The most distinctive residue of this site is a glycine. It sits in an exposed loop of the target, and because it has no side chain, a binder strand can come close and pair with it backbone to backbone. The target is Norphogenetic protein from Enterobacterales, and the sequence shown may be one domain of it. The binder is a minibinder of 65 residues. Every structure and every binding effect described here is computed; plausible as they may be, none has been measured.

Target sequence: MKQIAVCASGPSLTKEDCVLISDAGIPLITVNSSWSAAPQCRYIYAGDLDWWDKYHAQISSAAERWTCNERAASRYGLRLFDTDTSGTFNSGQRAILFAMHLGAEKIILLGYDCSVTNGLHWHGAHDGISNPTPDNVRRWHNEFARIADSKPGARIVNCSRQTSLTCFTRASLEDVIREIHETDIH
Starting binder sequence: RKRIDYDNFNDLYSYHLGLNDKGEFVIQVRPKKDGKPSKEPYTEIKAKTEDELEDKLEEYVEKQQ

Predicted structure:
Amino acid sequence: MKQIAVCASGPSLTKEDCVLISDAGIPLITVNSSWSAAPQCRYIYAGDLDWWDKYHAQISSAAERWTCNERAASRYGLRLFDTDTSGTFNSGQRAILFAMHLGAEKIILLGYDCSVTNGLHWHGAHDGISNPTPDNVRRWHNEFARIADSKPGARIVNCSRQTSLTCFTRASLEDVIREIHETDIH
Amino acid sequence: RKRIDYDNFNDLYSYHLGLNDKGEFVIQVRPKKDGKPSKEPYTEIKAKTEDELEDKLEEYVEKQQ
Repeated sequence: MKQIAVCASGPSLTKEDCVLISDAGIPLITVNSSWSAAPQCRYIYAGDLDWWDKYHAQISSAAERWTCNERAASRYGLRLFDTDTSGTFNSGQRAILFAMHLGAEKIILLGYDCSVTNGLHWHGAHDGISNPTPDNVRRWHNEFARIADSKPGARIVNCSRQTSLTCFTRASLEDVIREIHETDIH
Repeated sequence: RKRIDYDNFNDLYSYHLGLNDKGEFVIQVRPKKDGKPSKEPYTEIKAKTEDELEDKLEEYVEKQQ
């Protein structure tokens, strides 16, 4: 079974969780600035041209760099993934779709807190990143629910240490890694 | 107030709408060709409010005609 992990910038994301993923040999996609928690990640995914303009030169990771933004891809030599489906999106949602594109049969989520209660990002309030508003959180929940409602072939498991998302199965990261290891023995 | 008819808009255009880290609306839009997104680059439009976004989208649609 092919597993891919995706980490977003929710305040519950830790470097230790990213190390657990890497130690298990699971490829990791980082979303936006979460690459700094896991510079050994395999993929960096960011959808916004403005994000790439601001942060491209600061990235010290050897990860493959992917986007849905054709101008950013041309400007910075990034690889492209986008979907034919129109609608509303966020970069964390796009990264889940990207994991499916890579052929993941199981997708492990970290840092998908999606809550107003802990408004701090993993790196704090630096770089103009705003605390989420209730409207932002509502939009995120709708965007993620659209993935779950599509009944995807991949199993999506939310292993975020804190999360308000209800649309994906929740499990502890340690249990999911143990389950994968036991399955690989067979 | 003039509002975009999203059923008609969805028939003619492919779009991806989101919020950036400053809370601004960002939409990537391009015409459909043969029912699929065209191969042309997206036009990227930014707006601080939904009303501004719709105004700019109406201008974009008018330019495509």

The glycine is Gly87 of the target, in the loop that runs from Thr83 to Phe89. In the starting design, binder strand 1 lies along this loop: Tyr15 and Leu17 pair with it through their backbones, while His16 reaches target residues Asp82 and Arg94. Elsewhere, charges meet: binder Arg30 faces target Glu70, Lys46 faces Asp50, and Glu50 faces Arg139. A second loop, around target Gly128 to Ser130, and a helix carrying Asp50, Trp51, Lys54 and Tyr55 complete the site.

Trial 1 makes the swap tyrosine 13 to glutamate, on strand 1 of the binder. It is predicted to be harmless, with no gain, so the starting design stays the best so far. Tyr13 has only a marginal contact with target Ser86, and Glu13 has no lasting one. The binder also settles in a different pose, so the two interfaces can't be compared closely.

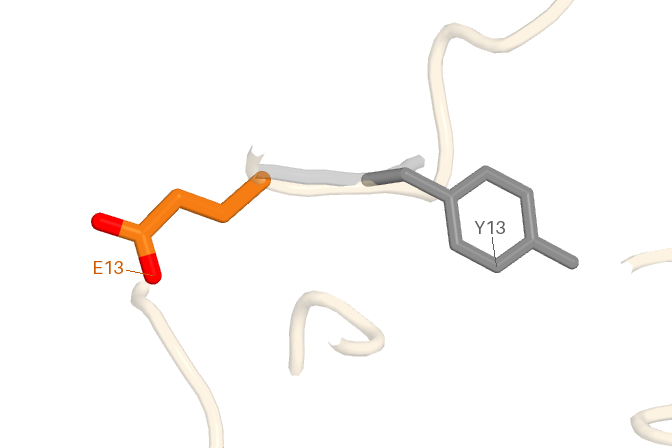
Tyrosine 13 to glutamate, with the old side chain in gray and the new one in orange; the target is colored blue in these views, but none of its residues is close enough to be drawn here. These views use one predicted model apiece and draw its polar contacts as dashes; the description keeps to bonds found in a majority of the models.

Trial 2 returns to the starting design and makes the swap histidine 16 to asparagine. It is predicted to weaken binding, and the swap is dropped. His16 hydrogen-bonds to target Asp82 and Arg94 and to the backbone of Thr83 and Thr85, and lies against Phe89. With Asn16 the model can't settle on a reliable pose. Asparagine is smaller and lacks the aromatic ring, which may cost some of these contacts.

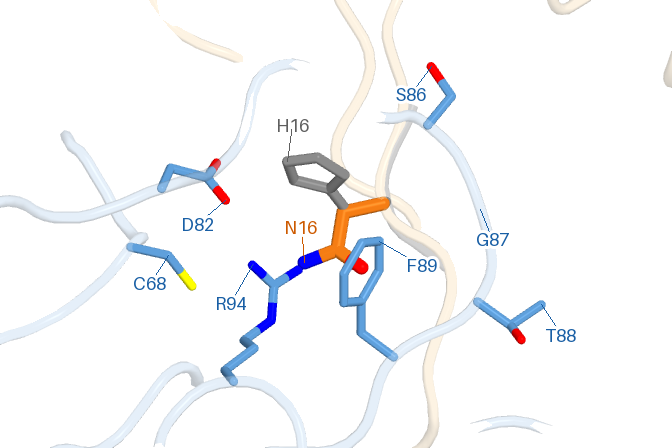
Histidine 16 to asparagine, the variant laid onto the earlier design's pose, near target residues Asp82, Phe89 and Arg94.

Trial 3 makes the swap serine 14 to histidine, again on strand 1. It is predicted to strengthen binding, and the variant becomes the best design so far. Ser14 only grazes target Asp84 and Ser86. The His14 side chain hydrogen-bonds to the backbone of Asp84 and rests against Asp84 and Thr85. The likely reason is size: histidine is larger than serine and still polar.

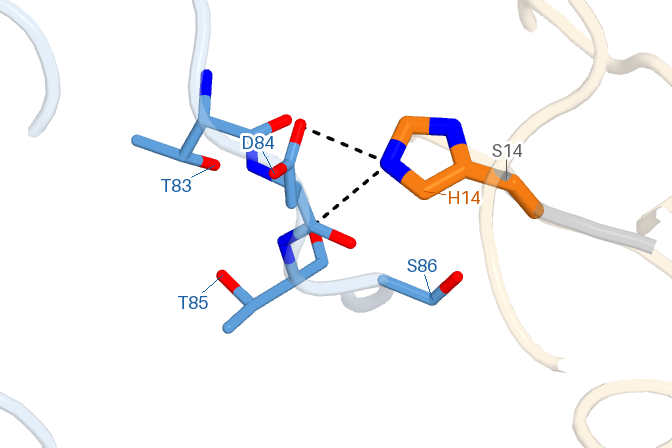
Serine 14 to histidine, beside target residues Thr83, Asp84, Thr85 and Ser86.

Trial 4 makes the swap glutamate 44 to glutamine, on strand 3. By the model, the variant is no more and no less likely to bind, and the best design so far is unchanged. Glu44 sits at the fringe of target Leu49, Asn69 and Arg71, and Gln44 keeps no lasting contact. Little was there to lose, so removing the charge probably matters little.

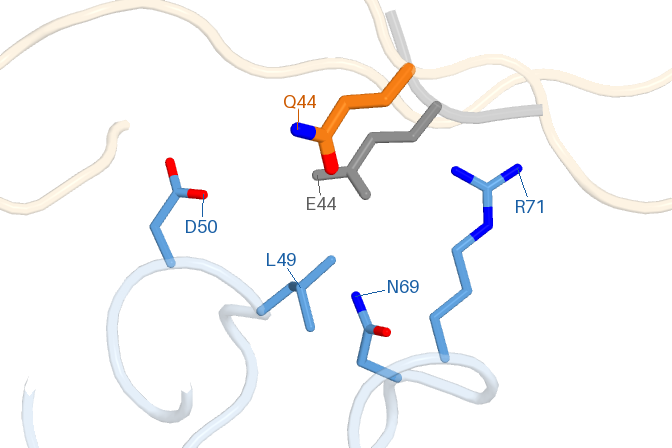
Glutamate 44 to glutamine, near target residues Leu49, Asp50, Asn69 and Arg71.

Trial 5 goes back to position 14, with histidine 14 to aspartate. This is expected to hurt badly, and His14 stays. The hydrogen bond to the backbone of target Asp84 can no longer be counted on, because the model finds no dependable pose. Aspartate would put a negative charge beside the negative Asp84, a probable source of repulsion.

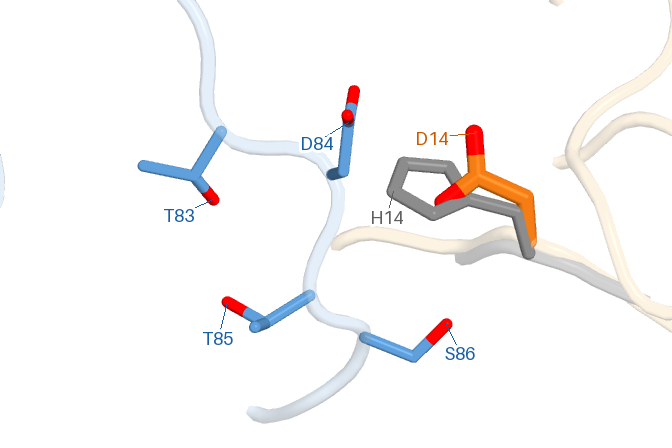
Histidine 14 to aspartate, the variant laid onto the earlier design's pose, with target residues Thr83, Asp84, Thr85 and Ser86.

Trial 6 makes the swap aspartate 21 to asparagine, in the loop after strand 1. The predicted effect is nil, and the swap is not kept. Both residues rest against target Ile129 and pair through the backbone with Ser130. The two side chains are nearly the same size, and the charge that separates them seems to count for little here.

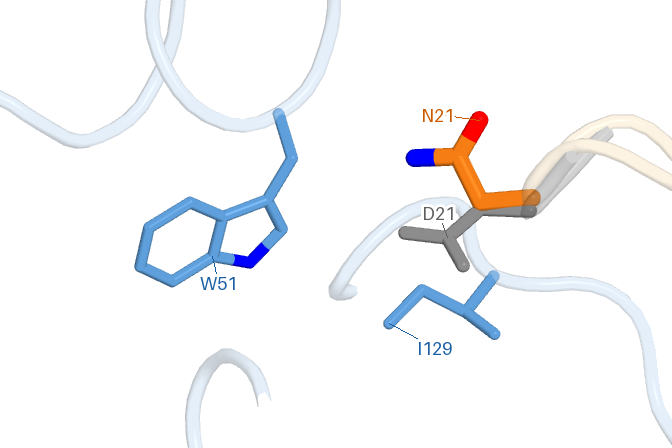
Aspartate 21 to asparagine, near target residues Trp51 and Ile129.

Trial 7 makes the swap leucine 17 to phenylalanine, in the middle of strand 1. It is predicted to be harmful, and Leu17 stays. Phe17 keeps the backbone pairing with target Gly87 and Phe89 and the contact with Thr88. The losses lie elsewhere: binder Asp21 gives up its backbone pairing with Ser130 and hydrogen-bonds to Asn32 instead, while binder Glu24 comes near Asp50, which is also negative. The bulkier ring may have shifted the binder slightly.

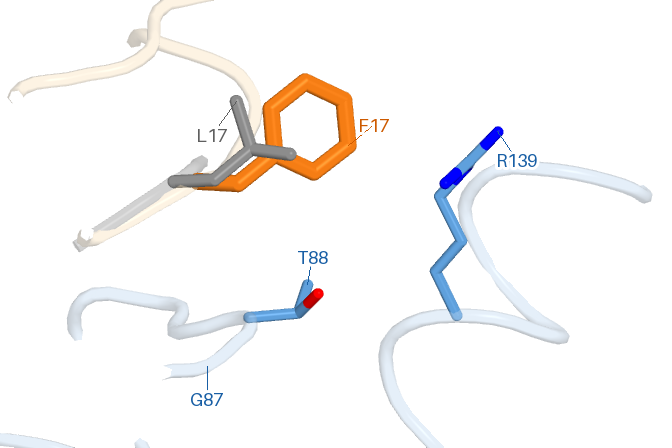
Leucine 17 to phenylalanine, with target residues Gly87, Thr88 and Arg139.

Trial 8 makes the swap aspartate 21 to tyrosine. It is expected to help greatly, and the variant becomes the best design so far. In place of the contacts with target Ile129 and Ser130, Tyr21 lies against Asp50, Trp51, Lys54 and Tyr55, and its backbone hydrogen-bonds to Asp48. Binder Asn20 also gains a hydrogen bond to Asp50, though Glu24 again sits near that like charge. A large aromatic side chain plausibly suits a surface that offers Trp51 and Tyr55.

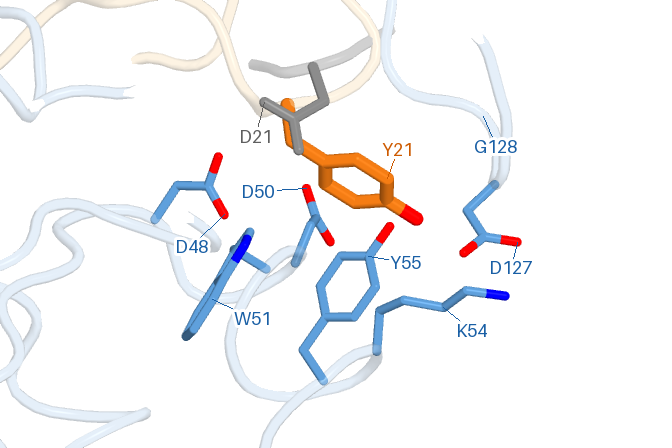
Aspartate 21 to tyrosine, among target residues Asp48, Asp50, Trp51, Lys54 and Tyr55.

Trial 9 makes the swap tyrosine 13 to aspartate. By the model, the variant is far less likely to bind, and Tyr13 stays. Its only contact was a marginal one with target Ser86, and the variant has no trustworthy pose to compare. The contacts don't explain so large a loss. Negative charge alone doesn't either, since glutamate was harmless here, though in the starting design.

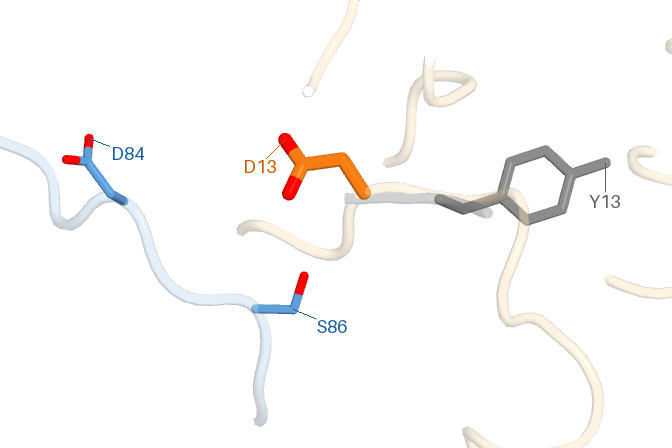
Tyrosine 13 to aspartate, the variant laid onto the earlier design's pose, near target residues Asp84 and Ser86.

Trial 10 makes the swap histidine 14 to leucine. It is predicted to weaken binding severely, so His14 remains. Once more the model offers no pose to rely on. Leucine's side chain can't hydrogen-bond, so it can't replace the bond from His14 to the backbone of target Asp84, which probably contributes to the loss.

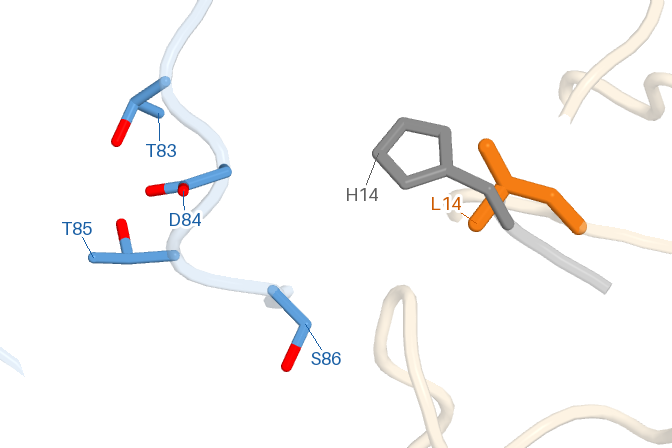
Histidine 14 to leucine, beside target residues Thr83, Asp84, Thr85 and Ser86.

Trial 11 makes the swap lysine 22 to valine, in the loop beside Tyr21. It is predicted to be harmless, and the best design so far stands. Neither side chain has a lasting contact with the target, which fits the lack of effect.

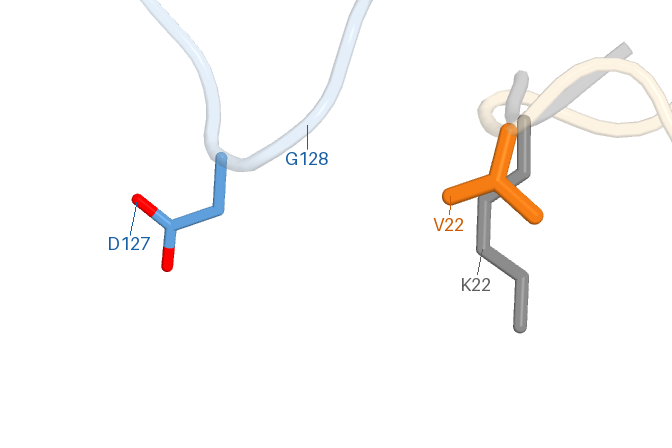
Lysine 22 to valine, near target residues Asp127 and Gly128.

Trial 12 makes the swap glutamate 50 to glutamine, on helix 2. Binding is predicted to stay level, and Glu50 is kept. Its salt bridge with target Arg139 becomes a hydrogen bond to the same residue, and binder Tyr21 also comes to rest on Gly128. A polar partner for Arg139 seems to be enough, with or without the charge.

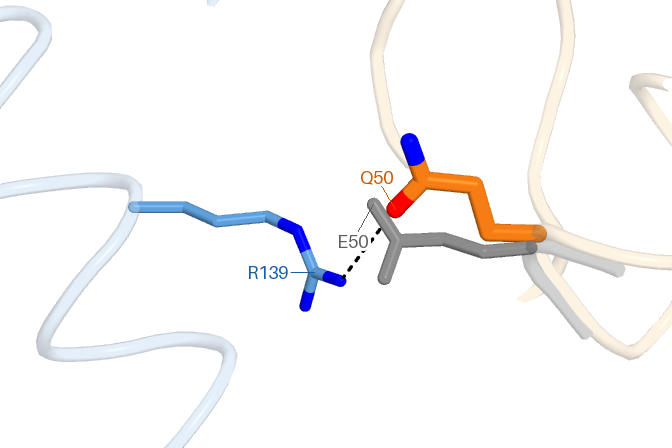
Glutamate 50 to glutamine, facing target residue Arg139.

Trial 13 makes the swap arginine 30 to lysine, on strand 2. It is expected neither to help nor to hurt, and Arg30 stays. The salt bridge with target Glu70 fades to a marginal contact. Nearby, binder Tyr42 leaves Asn69 and Arg71 for a hydrogen bond to Asp82, while binder Glu44 picks up one to Asn69. These gains and losses may roughly cancel.

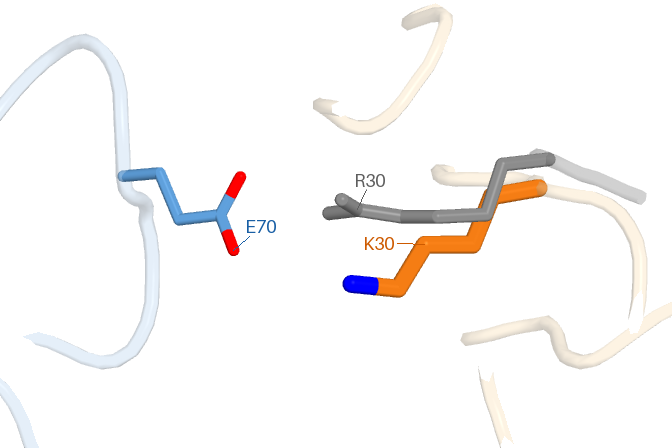
Arginine 30 to lysine, near target residue Glu70.

Trial 14 makes the swap histidine 16 to serine. It is predicted to be helpful, and the variant becomes the best design so far. Ser16 keeps a hydrogen bond to target Arg94 and contact with Phe89, but gives up those to Asp82 and the backbone of Thr85. Position 16 itself therefore doesn't explain the gain. Elsewhere, binder Asn20 now rests against Asp50 and Tyr42 against Asn69, which may help.

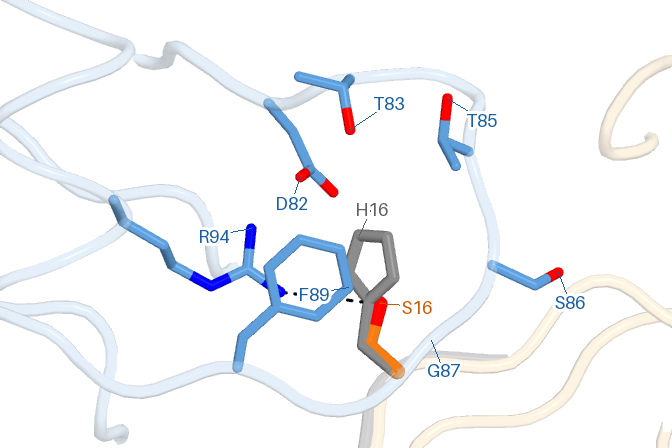
Histidine 16 to serine, with target residues Asp82, Thr85, Phe89 and Arg94.

Trial 15 makes the swap tyrosine 21 to aspartate, restoring the starting residue in the improved design. It is predicted to weaken binding, and Tyr21 stays. Asp21 returns to target Ile129 and Ser130, but contact with Asp48, Asp50, Trp51, Lys54 and Tyr55 disappears, as do Asn20's contacts with Asp50. The smaller, charged side chain probably can't cover that surface.

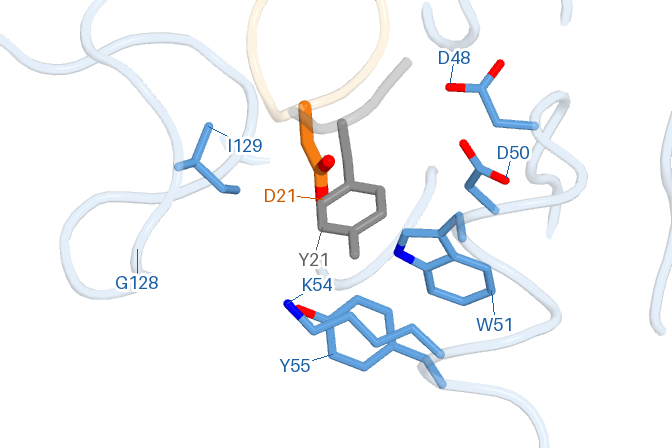
Tyrosine 21 to aspartate, among target residues Asp50, Trp51, Lys54, Tyr55 and Ile129.

The best design overall is the one from trial 14. It differs from the start by His14, Ser16 and Tyr21, and is predicted to bind far better.

Final binder sequence: RKRIDYDNFNDLYHYSLGLNYKGEFVIQVRPKKDGKPSKEPYTEIKAKTEDELEDKLEEYVEKQQ

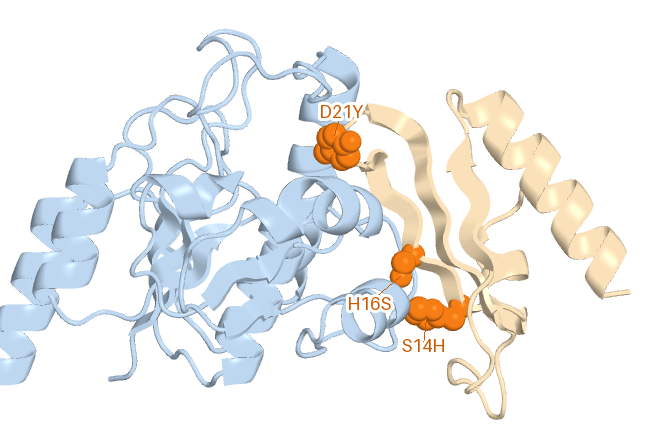
The whole final complex, with the target in pale blue, the binder in pale orange, and the side chains that differ from the start as orange spheres.

The predictions favor a binder strand that pairs by backbone with the Gly87 loop, with Tyr15 and Leu17 in place; at 17, leucine is favored over the bulkier phenylalanine. Position 14 wants a side chain that is polar and long enough to reach the backbone of Asp84, as histidine is; aspartate and leucine are both best avoided. Position 21 carries the clearest lesson: a large aromatic side chain against Trp51 and Tyr55 is favored over aspartate, in two separate comparisons. Position 16 is less settled. Serine is favored over histidine and asparagine is not, but they were tried in different designs, and no simple rule of size or polarity covers both results. Position 13 also calls for caution, since aspartate is predicted to be very harmful there, while glutamate was harmless in an earlier design.

At the edges there is more freedom. Opposite Arg139, glutamate and glutamine are predicted to serve equally well, as are arginine and lysine near Glu70. Lys46, which pairs with Asp50, was never varied, so its importance remains open.